# Fitting a minibinder to a strand and helix of an SDR family oxidoreductase

An aspartate in a loop of the target, an SDR family oxidoreductase, is the most distinctive residue of this site: the starting binder packs against it and hydrogen-bonds to both its backbone and its side chain. Nearby lie a β-strand available for pairing and a helix with a largely nonpolar face. All structures and binding effects described here are computed, and would need experiments to confirm them.

Target sequence: MGQGFQHERQSVWLLSRLVAKKMLEQKSGRIINITTVGAEKAELGMAAYGCSKAALKMLTRCMAREWAQYGINVNAVGPGLTRTDFSKPIWSNPEVAKHVAMAIPKGRLAEPEEIVGAVLFLASDAAGFITGQSIYVDGGTLTT

Starting minibinder, 85 residues: DEEENKAKMIYIAPVVIAILNGKDEEETSEEDEKLAERIVEKIAKSEKELPKITSPVVLQNEKGRAVLITKKSARKRAEELLKKQ

Structure prediction before any mutation:
Amino acid sequence: MGQGFQHERQSVWLLSRLVAKKMLEQKSGRIINITTVGAEKAELGMAAYGCSKAALKMLTRCMAREWAQYGINVNAVGPGLTRTDFSKPIWSNPEVAKHVAMAIPKGRLAEPEEIVGAVLFLASDAAGFITGQSIYVDGGTLTT
Amino acid sequence: DEEENKAKMIYIAPVVIAILNGKDEEETSEEDEKLAERIVEKIAKSEKELPKITSPVVLQNEKGRAVLITKKSARKRAEELLKKQ
């Protein structure tokens, strides 16, 4: 758990406080944390990463509870496997891509635009009563 | 204002892509920039009613990287992105 976890947590909290001043002046705001399905579903060899994202999920709830009275919503978007530079070793190999996609109920990886769509929704006025929630854009992965 | 709303979307899309790739919004690959430009162009040409975003927006990850998107900063950023075309 060490100094690294404590430092990262302090940085997120301090930065959120600075940004919250602007939102407090306007009595409105949308904070959207980017997590992952790994915050909910354990993966071999990913314990530190998964725990870090799970902490951000809980921080999302804590911030939402503390800031709701000021008109500030705090939510998270948790992508599943998405076609990005980070995941290129998976989707650039047809055999690997096929096997990985079979584990996803929708049968394919997400496109980055599909993650953007969830972020835009949570940022919008239409999401005004949604706070403290995590929306997973995962093609159904978490149902498995 | 619809122009300001589109400006926020034009800022949000590239920032999300940068976060998904584990990068600062200023450190993108050529492929990331191409994807962001396609999304920005689609948004800029949209005739559909888009969700209204009237509040300031913060996007962040667990490493404390946060981007604040306001009416003013989104307009400036959208002008920069559209001029690249």
């Amino acid at each position: 758990m060490g100094q690294g976890f404590q430092h990262e947590r302090q940085s997120v909290w301090l930065l959120s406080r600075l940004v919250a001043k602007k939102m407090l002046e306007q009595k409105s705001g949308r904070i959207i944390n980017i997590t992952t399905v790994g915050a909910e579903k354990a993966e071999l060899g990913m314990a530190a990463y998964g725990c870090s994202k799970a902490a951000l999920k809980m921080l999302t709830r804590c911030m939402a509870r503390e800031w709701a009275q000021y008109g500030i919503n705090v939510n998270a978007v948790g992508p599943g496997l998405t076609r990005t530079d980070f995941s290129k070793p998976i989707w650039s190999n047809p055999e690997v891509a096929k096997h990985v996609a079979m584990a996803i109920p929708k049968g394919r990886l997400a496109e980055p635009e599909e993650i953007v769509g969830a972020v835009l929704f949570l940022a919008s006025d239409a999401a005004g009563f949604i706070t403290g929630q995590s929306i997973y854009v995962d093609g159904g992965t978490l149902t498995t | 204002d619809e122009e300001e709303n589109k400006a926020k979307m034009i800022y949000i899309a590239p920032v999300v892509i940068a976060i998904l790739n584990g990068k600062d919004e200023e450190e993108t690959s050529e492929e990331d920039e191409k994807l962001a430009e396609r999304i920005v162009e689609k948004i800029a040409k949209s005739e559909k009613e888009l969700p209204k975003i009237t509040s300031p927006v913060v996007l962040q990850n667990e490493k404390g990287r946060a981007v604040l998107i306001t009416k003013k900063s989104a307009r400036k950023r959208a002008e920069e992105l559209l001029k690249k075309q």

That aspartate is target D125, held by binder K52 and T54. Binder residues 56 to 60 then run alongside target R30 to I34, backbone to backbone. The binder's first helix rests on target P112, I115, V116, V119 and L120, and its second helix reaches P112 and E113. Each change is made to the working design, meaning the best one so far.

## 1. L59I

Binder L59 sits in the pairing strand, against target I32. Given L59I, predicted binding stays about level. The isoleucine leans on target I34 and V119 instead, apparently trading one nonpolar contact for others of similar worth. The starting sequence remains the working design.

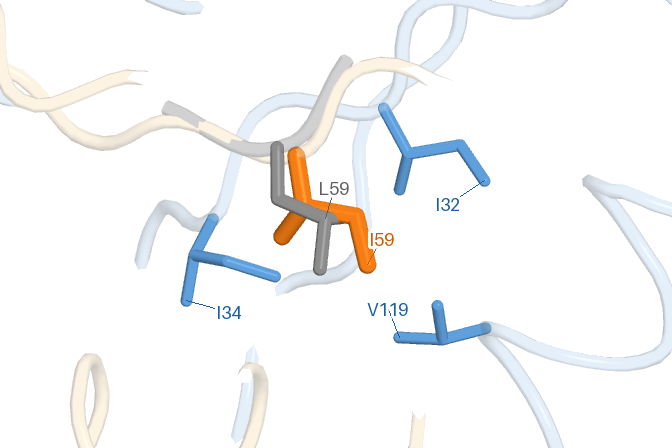
L59I beside target I32, I34 and V119, with the old side chain gray, the new one orange and target residues blue. These views use one predicted model apiece and draw its polar contacts as dashes; a bond that most other predictions lack is treated as absent in the text.

## 2. A13L

Binder A13, in the first helix, only grazes target V116. The modelled grip of the A13L variant loosens, so alanine stays. Leucine does reach target V116 and L120, but the salt bridge from binder K23 to target D85 disappears. Extra bulk here may shift the helix and cost more than the new packing earns.

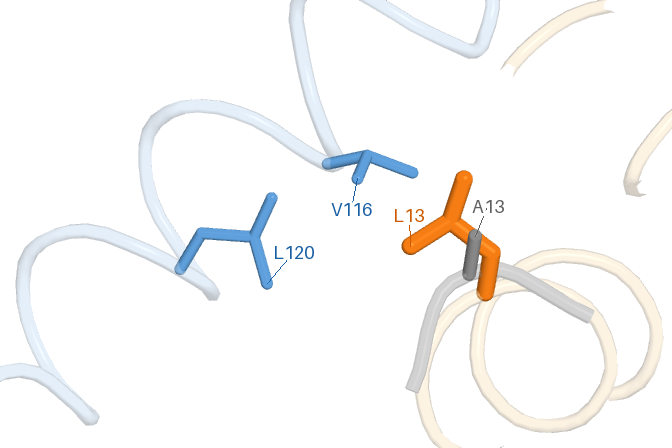
A13L with target V116 and L120.

## 3. K52R

Binder K52, in the loop before the pairing strand, bonds through its backbone to the backbone of target D125. Relative to the working design, K52R makes the predicted interaction neither stronger nor weaker, and is not kept. Arginine makes the same bond, as one would expect of a contact that does not use the side chain.

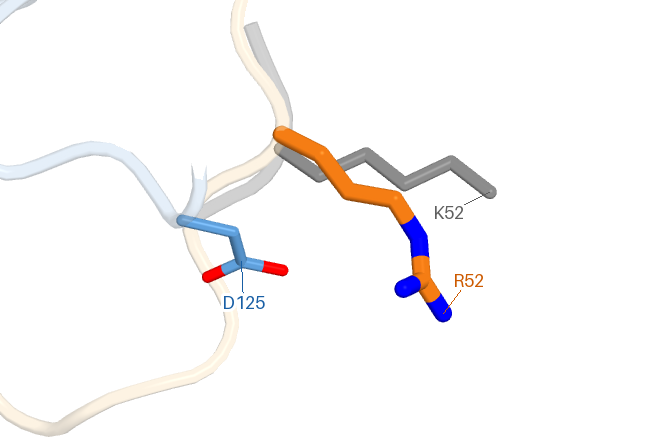
K52R with target D125.

## 4. A13R

A13R puts a long, charged side chain where binder alanine brushes target V116. Predicted binding drops sharply, and the change is discarded. The arginine packs against target E113 and V116 and forms a salt bridge with E113, so the contacts alone do not explain the loss. Taken with leucine, it suggests that this position has little room.

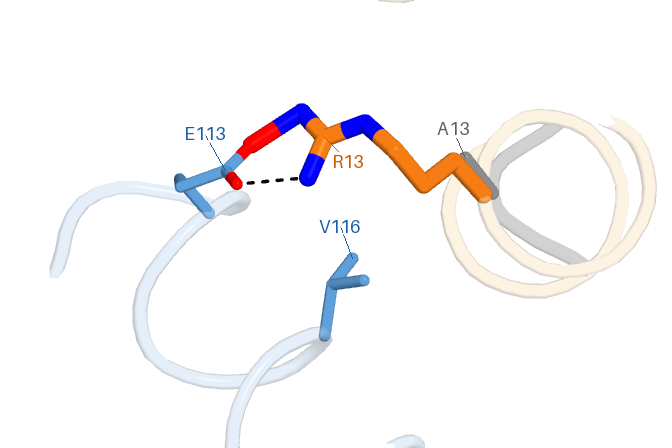
A13R with target E113 and V116.

## 5. I43M

Binder I43, in the second helix, has no consistent contact with the target. The computed grip of the I43M variant tightens, and it becomes the working design. Methionine reaches target L120, joining binder M9 and I12 there, probably because its longer, unbranched chain spans a gap that isoleucine cannot. A close approach of like charges, binder E31 and target D85, also disappears, which may contribute.

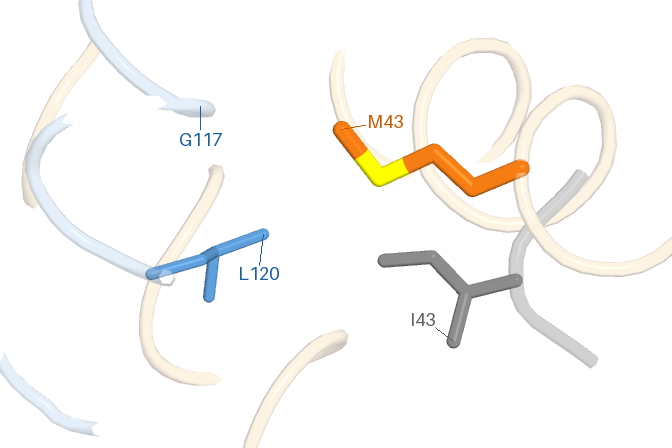
I43M with target G117 and L120, the old binder laid onto the new pose.

## 6. L59R

L59R replaces the binder strand leucine that lies against target I32. Relative to the working design, it makes the predicted interaction far weaker, and leucine is retained. The variant cannot be placed reliably on the target, so there are no new contacts to read. Since isoleucine is tolerated, the likely trouble is burying a long, charged group among nonpolar side chains.

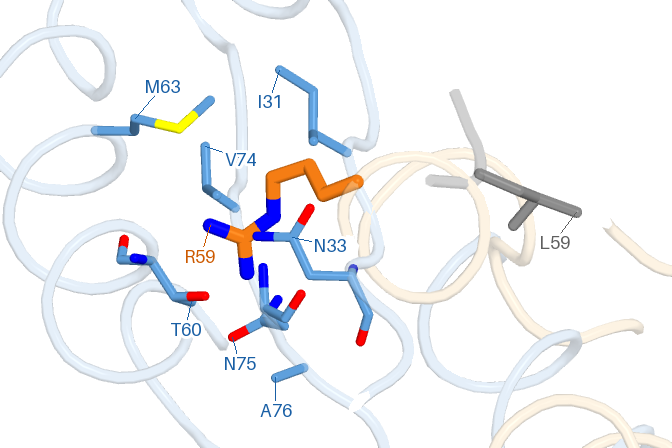
L59R laid onto the earlier design's pose, with target residues including I31, N33, M63 and V74.

## 7. L35F

Binder L35, in the second helix, rests on target P112. Given L35F, computed binding drops, and the change is set aside. Phenylalanine meets the same proline and gains no new partner. The contacts offer no clear explanation, though a rigid ring may fit this spot less comfortably than leucine.

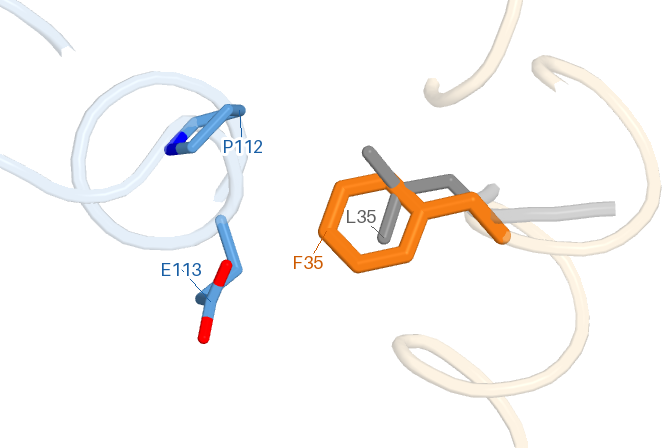
L35F with target P112 and E113.

## 8. A13M + I53Y + R65M

Binder A13 grazes target V116, loop residue I53 lies on target A123 and S124, and R65, in the second strand, just reaches target L15. The predicted grip of the A13M + I53Y + R65M variant loosens greatly, and none of these changes is kept.

M13 packs against target V116 and L120. Y53 keeps the isoleucine's partners and adds packing and a hydrogen bond at target L120, the bond going to its backbone, while M65 finds no lasting contact. Elsewhere, binder L20, L35 and M43 lose target P79, P112 and L120, respectively. Crowding around L120 may be displacing the binder's helices, but no single change can be blamed.

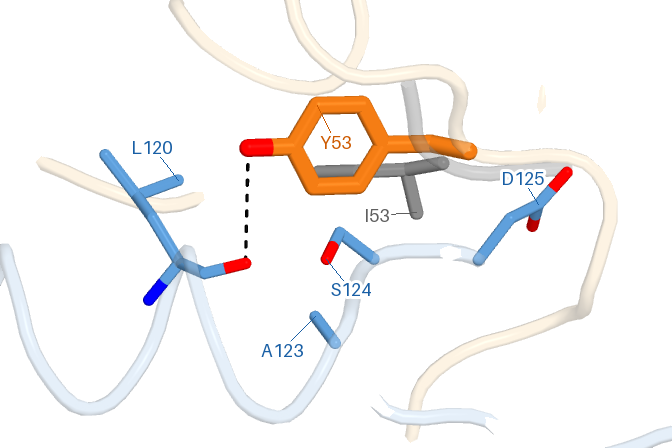
I53Y with target L120, A123, S124 and D125.

## 9. K63R

Binder K63, in the loop after the pairing strand, skims target S11 and V12. Relative to the working design, K63R leaves the modelled interaction about as strong as before, and lysine stays. Arginine only brushes target V12, so this seems a peripheral position where either positive side chain serves.

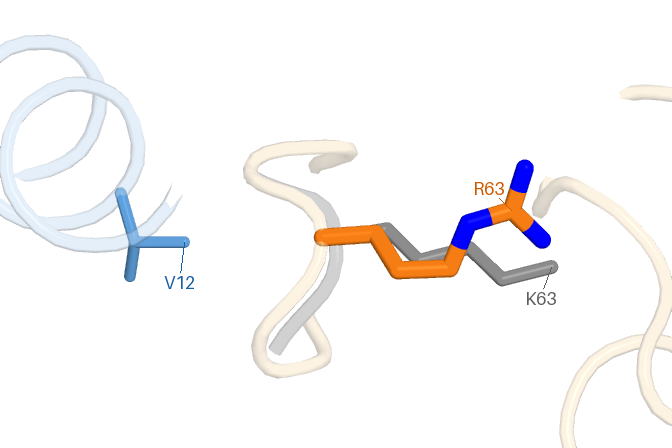
K63R with target V12.

## 10. E26D + E62S + K72E

Binder E62, just past the pairing strand, packs against target K53 and forms a salt bridge with it. Binder E26, in a loop, and K72, in the third helix, have no persistent target contacts. Given E26D + E62S + K72E, predicted binding rises, and all three changes enter the working design.

S62 gives up the salt bridge, but its backbone now bonds to that of target I34. D26 remains out of contact, and E72 lightly touches target K22. A smaller residue at 62 may let the strand pairing run further, although the serine is never tested alone and cannot be given the credit.

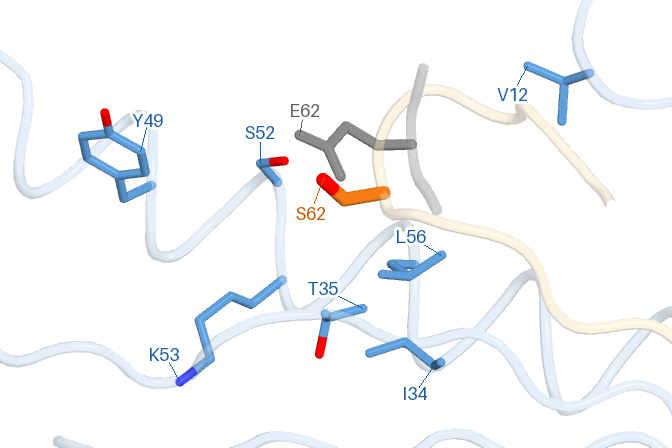
E62S with target residues including I34, T35, S52 and K53.

## 11. K8L

Binder K8 lies in the first helix without engaging the target. The modelled grip of the K8L variant neither tightens nor loosens, and the change is not adopted. Leucine finds no partner either, so the added nonpolar surface presumably has nothing on the target to cover.

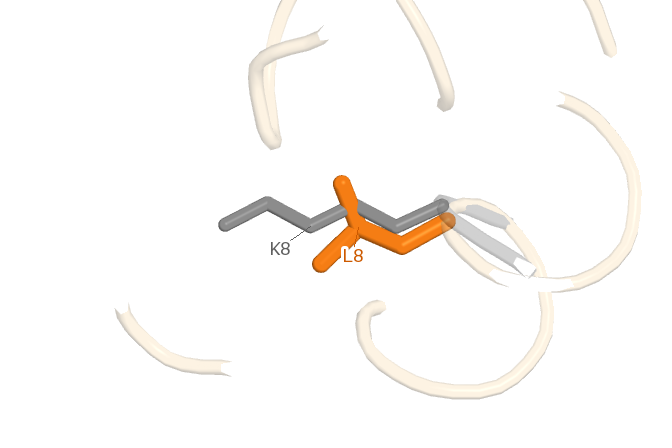
K8L, with no target residue close enough to draw.

## 12. Y11E

Binder Y11, also in the first helix, makes no sustained target contact. Relative to the working design, Y11E makes the predicted interaction weaker, so tyrosine stays. Glutamate is likewise out of contact. Binder A13 settles onto target V116 and binder D32 moves away from the like-charged target D85, neither of which explains a loss. Perhaps tyrosine supports the binder's own fold.

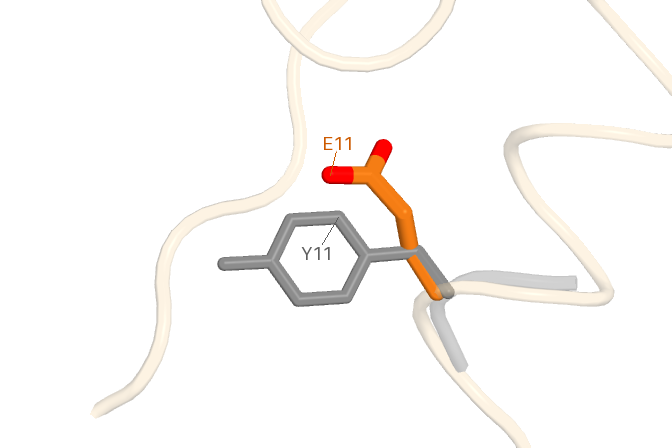
Y11E, with no target residue near enough to show.

## 13. K52R

K52R recurs, now in a working design that carries four changes, with binder K52 still bonded to the backbone of target D125. Computed binding stays level, and lysine is retained. Arginine preserves the backbone bond, again suggesting that the two basic residues are interchangeable here.

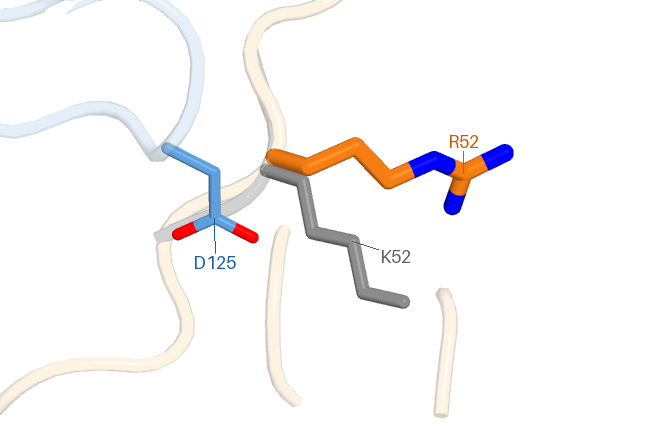
K52R beside target D125.

## 14. I39N + K52H + T54H

Binder I39, in the second helix, lies against target E113 and V116, while binder K52 and T54 hold target D125. The predicted grip of the I39N + K52H + T54H variant loosens greatly, and the working design is unchanged.

N39 keeps target E113 but loses V116. H52 retains its backbone bond and adds a hydrogen bond to D125. H54 hydrogen-bonds to target S28 and D125, packs against G29 and R30, and pairs with the backbone of A123. The loop's other contacts shift too: binder I53 leaves target A123 and S124 for L120, and binder P56 gains target G29. The new polar bonds may not repay the disturbed loop and the lost packing at V116, though the three effects cannot be separated.

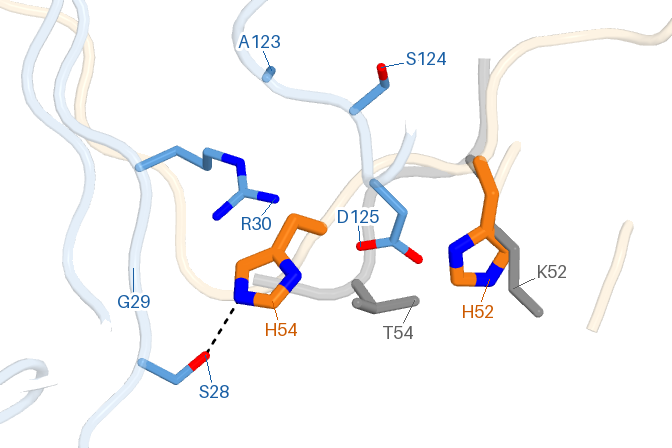
T54H and K52H with target S28, G29, R30, A123, S124 and D125.

## 15. P14A

Binder P14 sits within the first helix and has no regular contact with the target. Relative to the working design, P14A makes the predicted interaction stronger, and it is carried forward. Alanine does not engage the target either, but neighbouring A13 now packs against target V116, while binder N21 stops packing against target D85.

Proline lacks the amide hydrogen needed for helical hydrogen bonding, so alanine plausibly gives a more regular helix. The A13 contact is unlikely to be the whole story, since it also appears with Y11E.

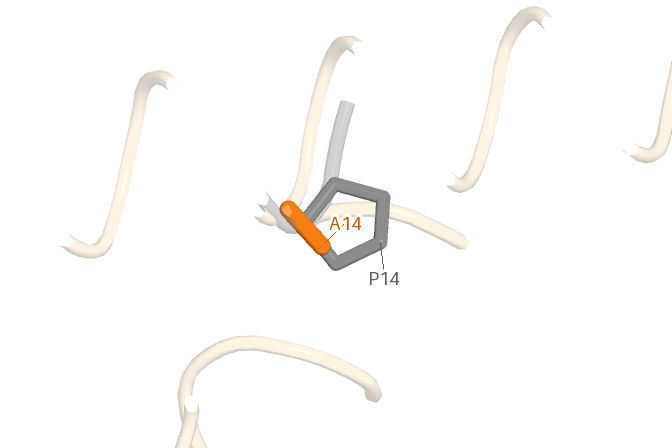
P14A, with no target residue within drawing distance.

## 16. A13I + V16N + L20N

These positions share a face of the binder's first helix: A13 rests on target V116, V16 on target V116 and V119, and L20 on target P79, P112 and I115. Given A13I + V16N + L20N, predicted binding drops, and the changes are not kept.

I13 packs against target V116 and L120, but both asparagines only skim the surface. Binder I39 loses target V116, binder L59 loses target I32, and binder S62 loses its backbone bond to target I34. Polar amides probably suit this nonpolar patch poorly, and bulk at 13 may add to the cost.

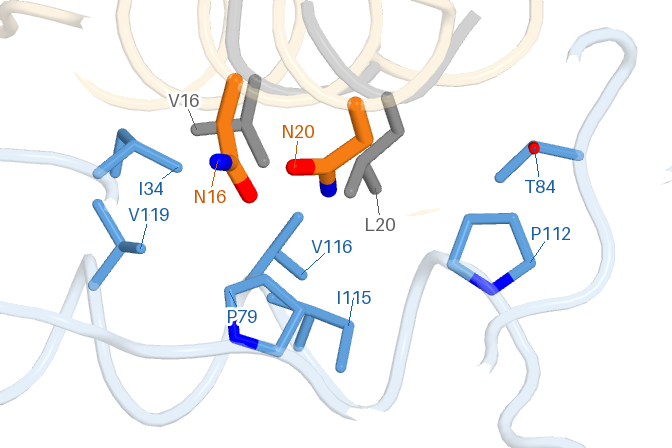
L20N and V16N with target residues including P79, P112, I115, V116 and V119.

## The resulting design

The best design overall is that of step 15, carrying P14A + E26D + I43M + E62S + K72E. It is predicted to bind far better than the start, and its interface is modelled with confidence.

Final sequence: DEEENKAKMIYIAAVVIAILNGKDEDETSEEDEKLAERIVEKMAKSEKELPKITSPVVLQNSKGRAVLITKESARKRAEELLKKQ

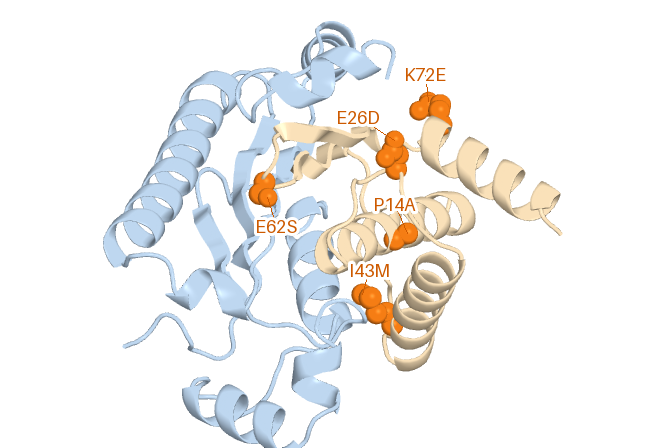
The whole final complex, with the target pale blue, the binder pale orange and side chains that differ from the start as orange spheres.

## What this target wants

The predictions favor a binder that pairs its backbone with target R30, I32 and I34, here through P56, V58, Q60 and S62. That strand carries nonpolar side chains: valine at 58, and leucine or isoleucine, but not arginine, at 59. The preceding loop holds target D125 through T54 and the backbone of residue 52, where lysine and arginine serve equally, while binder I53 lies on target A123 and S124.

Over the target helix from P112 to L120, the favored designs place aliphatic side chains or methionine at binder positions 9, 12, 16, 20, 35, 39 and 43. Methionine is preferred to isoleucine at 43, and leucine to phenylalanine at 35. Position 13 is best left as alanine, since every design with something larger there is predicted to bind less well. Away from the contact surface, the predictions prefer alanine to proline at 14 and tyrosine to glutamate at 11.

Asparagine at 16, 20 or 39 and bulkier residues at 53 or 54 also look worth avoiding, though that evidence comes only from combined changes. An added salt bridge or hydrogen bond does not by itself improve predicted binding here; the favored designs keep the strand paired and the nonpolar faces closely fitted.